# Substitutions in a minibinder against a Nocardia three-helix bundle domain

The binder covers a loop and the adjoining helical surface of its target, a three-helix bundle dimerization domain-containing protein from Nocardia. The patch mixes hydrophobic side chains with polar and charged ones.

Target sequence: MHSPVTSVRPTDLALDQAVALHAAAVRLEDEFDGLVADEAIEQSLRSAYEHVAEHATIDNFLPLLAERYTREWLYALVGQHSDRT

Starting minibinder, 64 residues: SDEFKETLKRRGDKFEGDLVAAFRAEMRKASSGEERKKVMEGFYEALEYAPEEKREEVIRKAMQ

Modelled complex:
């Protein structure tokens, strides 16, 4: 018995997932203010969510996983592109 | 072999605390035995992203 999450896409996203992802985006945008554009953060978070959702059967913790992965990627991105002119 | 799991494991020091807090919040929101079972299943799925040596402690803290 298992119920895979088969349609967790941005256009079909449940309200609770969308709310959690919005809150995650706000936290990351505040943390990386002036370092990474909001749109890039939001795109990265969406991509991370889609990745973890693809392999998940339960969605309760997917926003947490997506936020954590995105934060690690942003750290790497910022270290790679330090001090732009 | 999962690059996402390896990335999350590399910096797991805050993740475990956040996972425990999220579990408790989701359990408070659950209004039925079926919803609580779903939260438990999701919690164990998310534990796959934590370092193996930390999982017992995370479970212990979550169940307090």
């Amino acid at each position: 018995m298992h119920s895979p999450v088969t349609s967790v896409r941005p256009t079909d996203l449940a309200l609770d997932q969308a709310v959690a992802l919005h809150a995650a985006a706000v936290r990351l945008e505040d943390e990386f203010d002036g370092l990474v554009a909001d749109e890039a953060i939001e795109q990265s978070l969406r991509s991370a969510y889609e990745h973890v959702a693809e392999h998940a059967t339960i969605d309760n913790f997917l926003p947490l996983l997506a936020e954590r992965y995105t934060r690690e990627w942003l750290y790497a991105l910022v270290g790679q592109h330090s001090d732009r002119t | 072999s999962d690059e996402f799991k390896e990335t999350l494991k590399r910096r797991g020091d805050k993740f475990e605390g956040d996972l425990v807090a999220a579990f408790r919040a989701e359990m408070r929101k659950a209004s039925s035995g079926e919803e609580r079972k779903k939260v438990m299943e999701g919690f164990y799925e998310a534990l796959e992203y934590a370092p193996e040596e930390k999982r017992e402690e995370v479970i212990r803290k979550a169940m307090q």

All structures and binding effects described here are computed, with none measured in a laboratory.

The target's loop presents Thr57, Ile58, Asp59, Asn60 and Phe61, and the following helix adds Leu64, Leu65, Arg68 and Glu72. The binder meets them with its first two helices. Each trial alters the baseline, meaning the best design so far.

Trial 1. Where R11N and A46F are made, predicted affinity falls sharply. In the starting binder, Arg11 on helix 1 forms a salt bridge with target Glu72, and Ala46 on helix 2 sits against target Phe61 and Leu65. The variant cannot be placed reliably on the target. Either a lost charge pair or crowding by the new ring could be responsible, and neither substitution is kept.

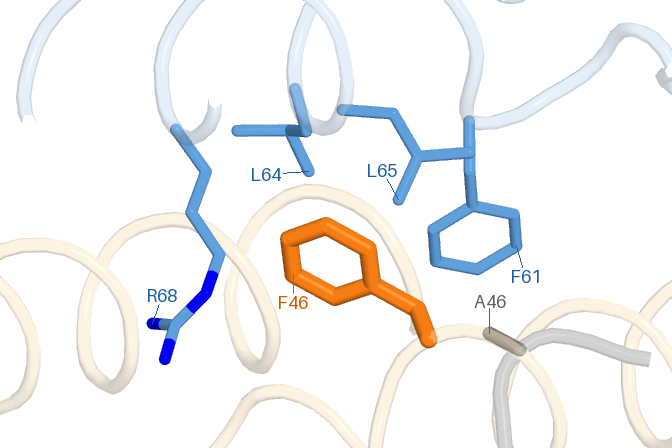
A46F is shown near target Phe61, Leu64, Leu65 and Arg68, with the old side chain gray, the new one orange and target residues blue. Only one of the repeated predictions is pictured each time, with dashes for its possible hydrogen bonds; a bond that most other predictions lack is treated as absent in the text.

Trial 2. On this prediction, E41L would make binding stronger. Binder position 41, on helix 2, lies against target Ile58 before and after. Leucine probably suits that hydrophobic neighbor better than a charged glutamate does. E41L joins the baseline.

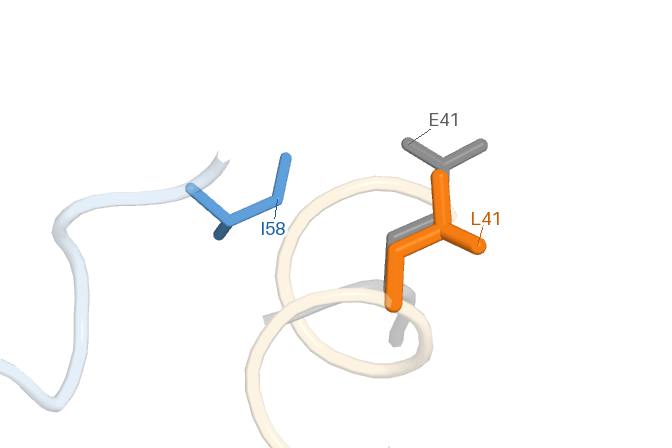
E41L is shown beside target Ile58.

Trial 3. With F15Q and Y49I, binding drops steeply, per model. Binder Phe15 rests on target Leu64, Leu65 and Arg68, while binder Tyr49 covers target Val52 and Leu65. No dependable complex emerges without the two rings, which suggests that at least one supplies important packing. The baseline stands.

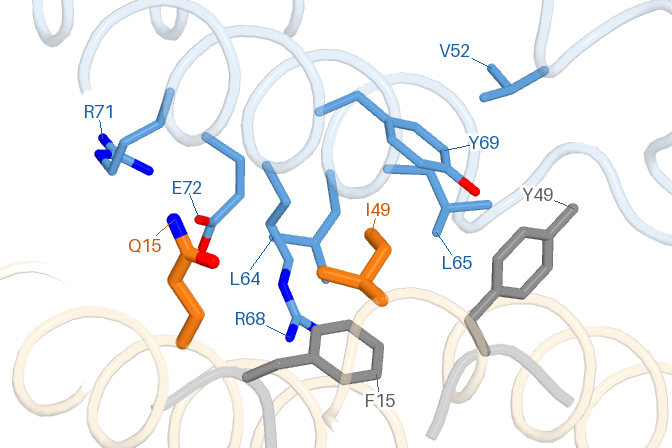
F15Q and Y49I are shown with target residues including Val52, Leu64, Leu65 and Arg68.

Trial 4. The binder with F4L and V39L should bind less avidly than the baseline. Its Leu4 reaches target Val78, where Phe4 has no stable partner, and its Leu39 touches target Asn60 as well as Phe61. However, binder Glu26 and Phe43 lose contact with target Phe61, and binder Lys38 loses its salt bridge to target Asp59. These losses may outweigh the gains, and the pair is dropped.

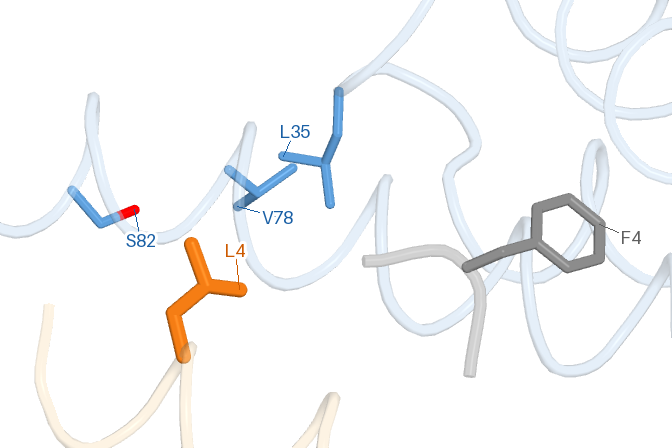
F4L is shown near target Leu35, Val78 and Ser82, with the old binder laid onto the new pose.

Trial 5. The predicted effect of G42L is strongly detrimental. Binder Gly42, on helix 2, only grazes target Ile58 and Phe61, and the leucine variant has no convincing bound arrangement. Glycine likely lets the helix approach the loop more closely than a bulky side chain allows. Gly42 stays.

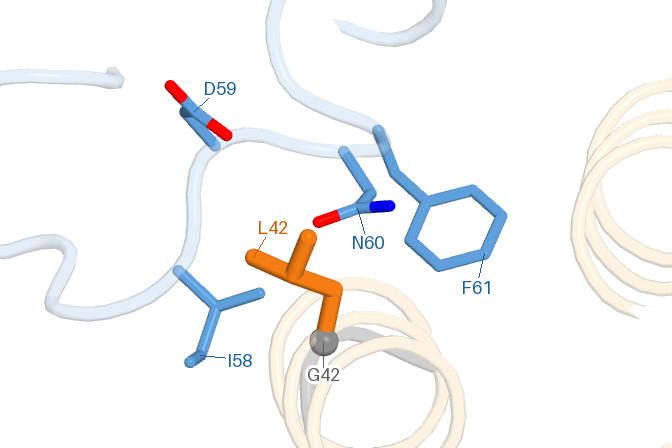
G42L is overlaid on the earlier design's pose beside target Ile58, Asp59, Asn60 and Phe61.

Trial 6. Where L8K and E26Q are made, computed affinity climbs. Binder position 8 has no consistent target contact with either side chain. Binder Gln26 keeps glutamate's hydrogen bond to target Asn60 and adds one to that residue's backbone, plausibly because an amide can donate hydrogen bonds where a carboxylate cannot. Binder Tyr49 also gains a backbone hydrogen bond to target Arg68. This trial cannot separate the substitutions, and both are carried forward.

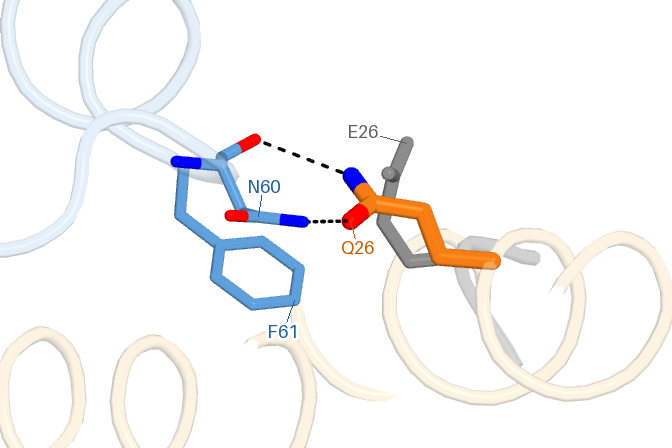
E26Q is shown with target Asn60 and Phe61.

Trial 7. On this prediction, R11W would make binding weaker. Binder Arg11 now lies along target Arg71 and Tyr75, whereas tryptophan touches only Arg71. The bond from binder Tyr49 to target Arg68 also disappears. A rigid ring may follow this surface less well than a flexible chain, and Arg11 remains.

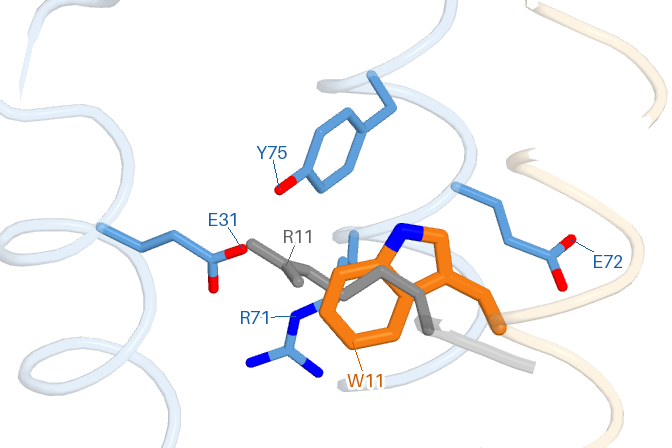
R11W is shown with target Glu31, Arg71, Glu72 and Tyr75.

Trial 8. With A22Q, binding holds about steady, per model. Both side chains at this site on binder helix 1 touch target Phe61, so the longer one seems to fit without finding a new partner. The baseline is unchanged.

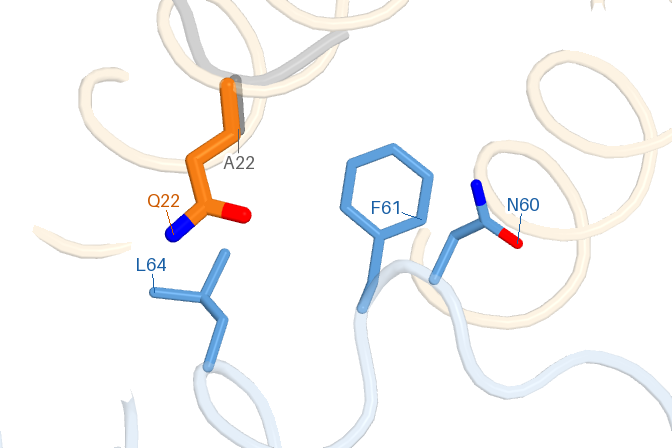
A22Q is shown with target Asn60, Phe61 and Leu64.

Trial 9. The binder with K38R should bind about as avidly as the baseline. Its Lys38 merely brushes target Ile58 and Asn60, while arginine forms a salt bridge with target Asp59. The cost of drawing charges away from water may cancel the benefit. K38R is not adopted.

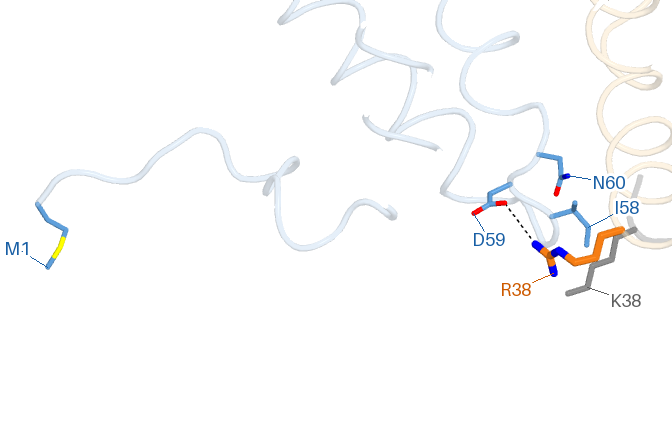
K38R is shown with target Met1, Ile58, Asp59 and Asn60.

Trial 10. The modelled effect of F4Y with G42I is severely detrimental. In the baseline, binder Phe4 contacts target Tyr75 and Gly79, and binder Gly42 faces the target loop. The variant has no trustworthy placement and is discarded. Crowding at position 42 would agree with trial 5, though F4Y may contribute.

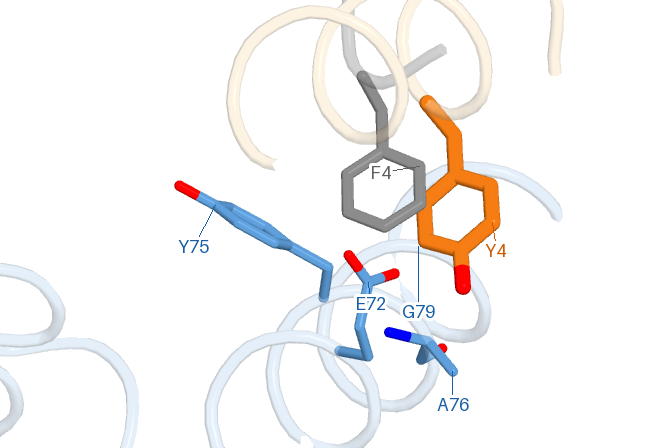
F4Y is overlaid on the earlier design's pose near target Glu72, Tyr75, Ala76 and Gly79.

Trial 11. Where Q26E is made, predicted affinity plunges. Binder Glu26 still hydrogen-bonds to target Asn60 and touches Phe61, but the bond to the Asn60 backbone is gone. Because binder Lys8 remains, this reversal isolates the value of Gln26 in this baseline and supports the idea that its hydrogen-bond donor matters. Gln26 is retained.

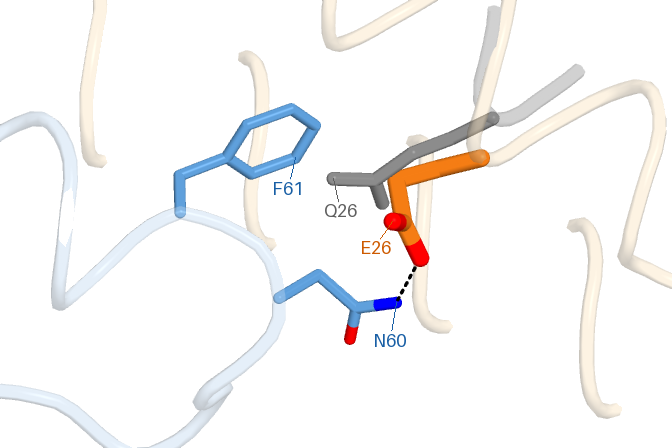
Q26E is shown with target Asn60 and Phe61.

Trial 12. On this prediction, F43L and Y49F would weaken binding. Binder Leu43 scarcely reaches target Phe61, which Phe43 packs against. Binder Phe49 keeps target Leu65 and adds Tyr69, but loses the backbone hydrogen bond to Arg68. Either loss could explain the decline, and both substitutions are set aside.

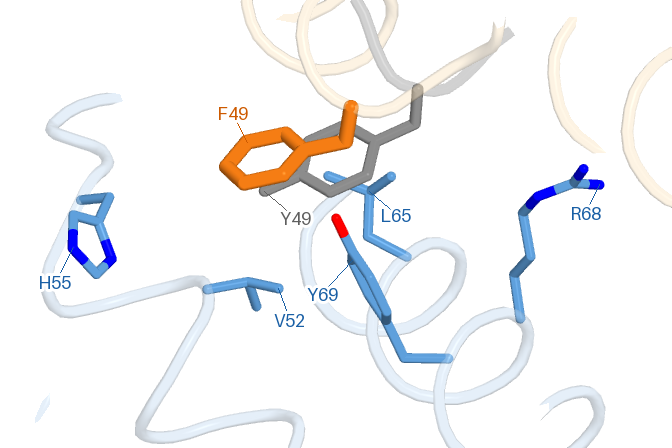
Y49F is shown with target Val52, His55, Leu65, Arg68 and Tyr69.

Trial 13. With S1H and E45V, binding drops, per model. The backbone of binder Ser1 hydrogen-bonds to target Asp83, and binder Glu45 bonds to target Thr57 while lying against Ile58. Neither replacement holds a steady contact, and binder Phe43 loses target Phe61. A looser grip on the loop is a plausible cause, though S1H cannot be excluded. The baseline stands.

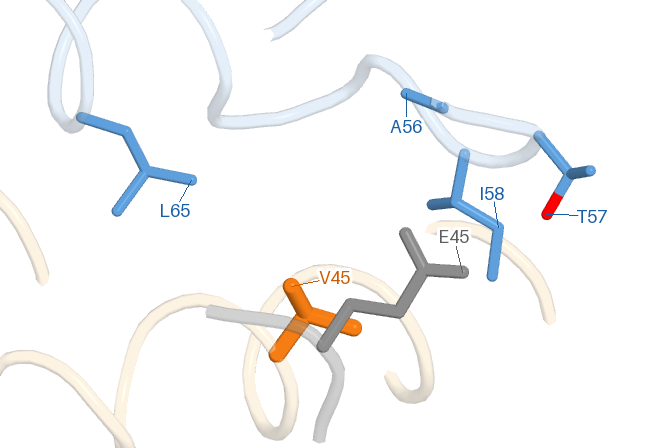
E45V is shown with target Ala56, Thr57, Ile58 and Leu65.

Trial 14. The binder with F4V and G42Y should bind far less avidly than the baseline. The substitutions remove the ring lying on target Tyr75 and add one facing target Ile58 and Phe61. No reliable complex results, and neither is kept. Bulk at binder position 42 is again the suspect, although only trial 5 tests it alone.

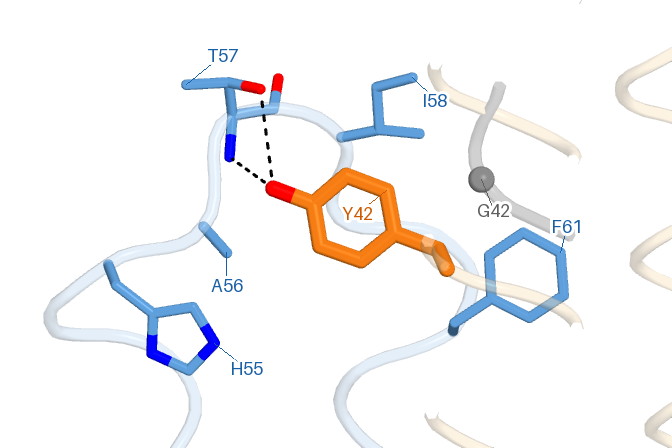
G42Y is shown with target His55, Ala56, Thr57, Ile58 and Phe61.

Trial 15. Where K8R and F15I are made, expected affinity falls. Binder Arg8 gains a contact with target Tyr75, but binder Ile15 keeps only target Arg68, giving up Leu64 and Leu65. Binder Leu19 also loses target Phe61. Isoleucine probably cannot span the patch that phenylalanine covers. The pair is dropped.

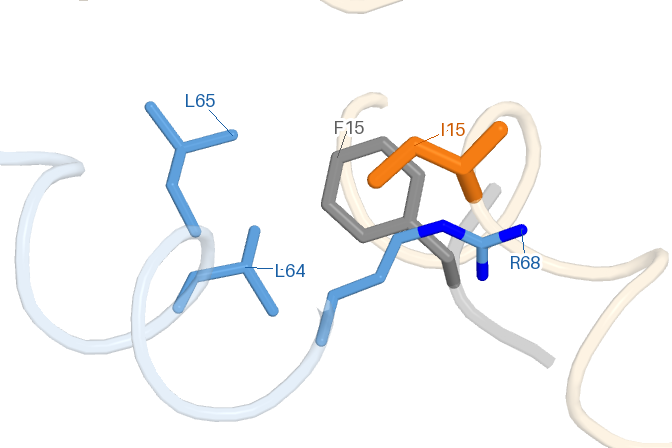
F15I is shown with target Leu64, Leu65 and Arg68.

Trial 16. On this prediction, G12N and A22Q would make binding much stronger. On binder helix 1, Gly12 has no steady partner, whereas Asn12 hydrogen-bonds to target Arg68. Binder Gln22 touches target Leu64 as well as Phe61, and binder Glu45 gains target Ala56. Since A22Q alone is neutral in trial 8, the gain likely comes from Asn12 or from the two acting together. Both enter the baseline.

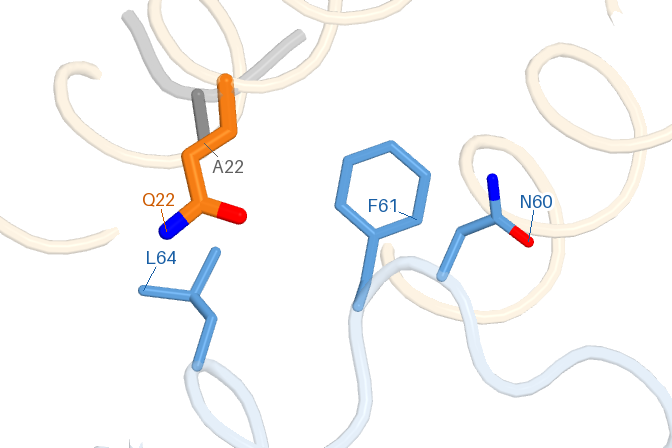
A22Q is shown beside target Asn60, Phe61 and Leu64.

Trial 17. The computed effect of L41I with Y49R is strongly detrimental. Binder Leu41 rests on target Ile58, and binder Tyr49 contacts target Val52, Leu65 and Arg68. The variant cannot be positioned with confidence. A positive charge on a hydrophobic patch beside target Arg68 is plausibly costly, but the share due to L41I is unknown. Neither is kept.

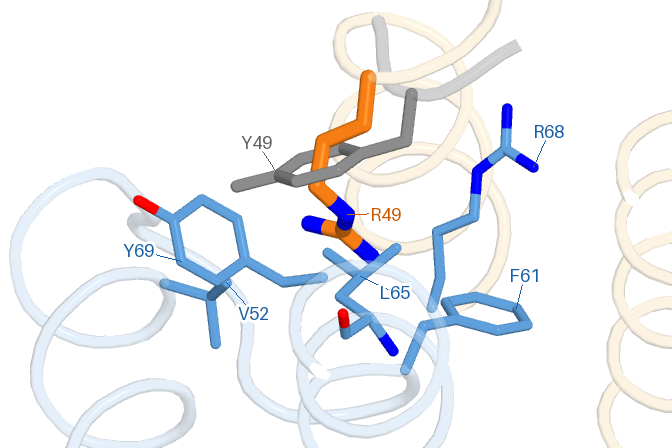
Y49R is overlaid on the earlier design's pose near target Val52, Phe61, Leu65, Arg68 and Tyr69.

The best design is that of trial 16, which carries L8K, G12N, A22Q, E26Q and E41L and is predicted to bind far better than the start.

Final sequence: SDEFKETKKRRNDKFEGDLVAQFRAQMRKASSGEERKKVMLGFYEALEYAPEEKREEVIRKAMQ

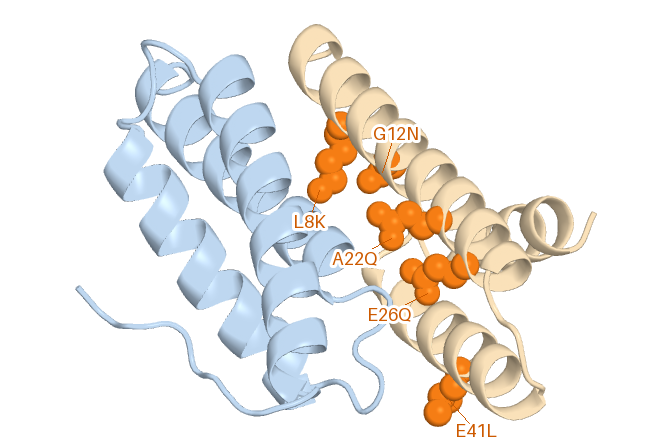
The final complex is shown with the target pale blue, the binder pale orange and side chains that differ from the start as orange spheres.

The predictions favor a binder that covers target Phe61, Leu64 and Leu65 with hydrophobic side chains. Binder Phe15, Leu19, Phe23, Val39, Phe43, Ala46 and Tyr49 do this, while Leu41 covers target Ile58. Around that core, they favor well-placed polar groups: binder Gln26 for target Asn60, binder Asn12 for target Arg68, and binder Glu45 for target Thr57 and the loop backbone. In the final model, binder Lys8 and Arg11 both pair with target Glu72.

The clearest things to avoid, each predicted from a single substitution, are bulk at binder position 42, glutamate at 26 and tryptophan at 11. Paired substitutions argue less directly against replacing binder Phe15, Phe43, Glu45 or Tyr49, or enlarging Ala46.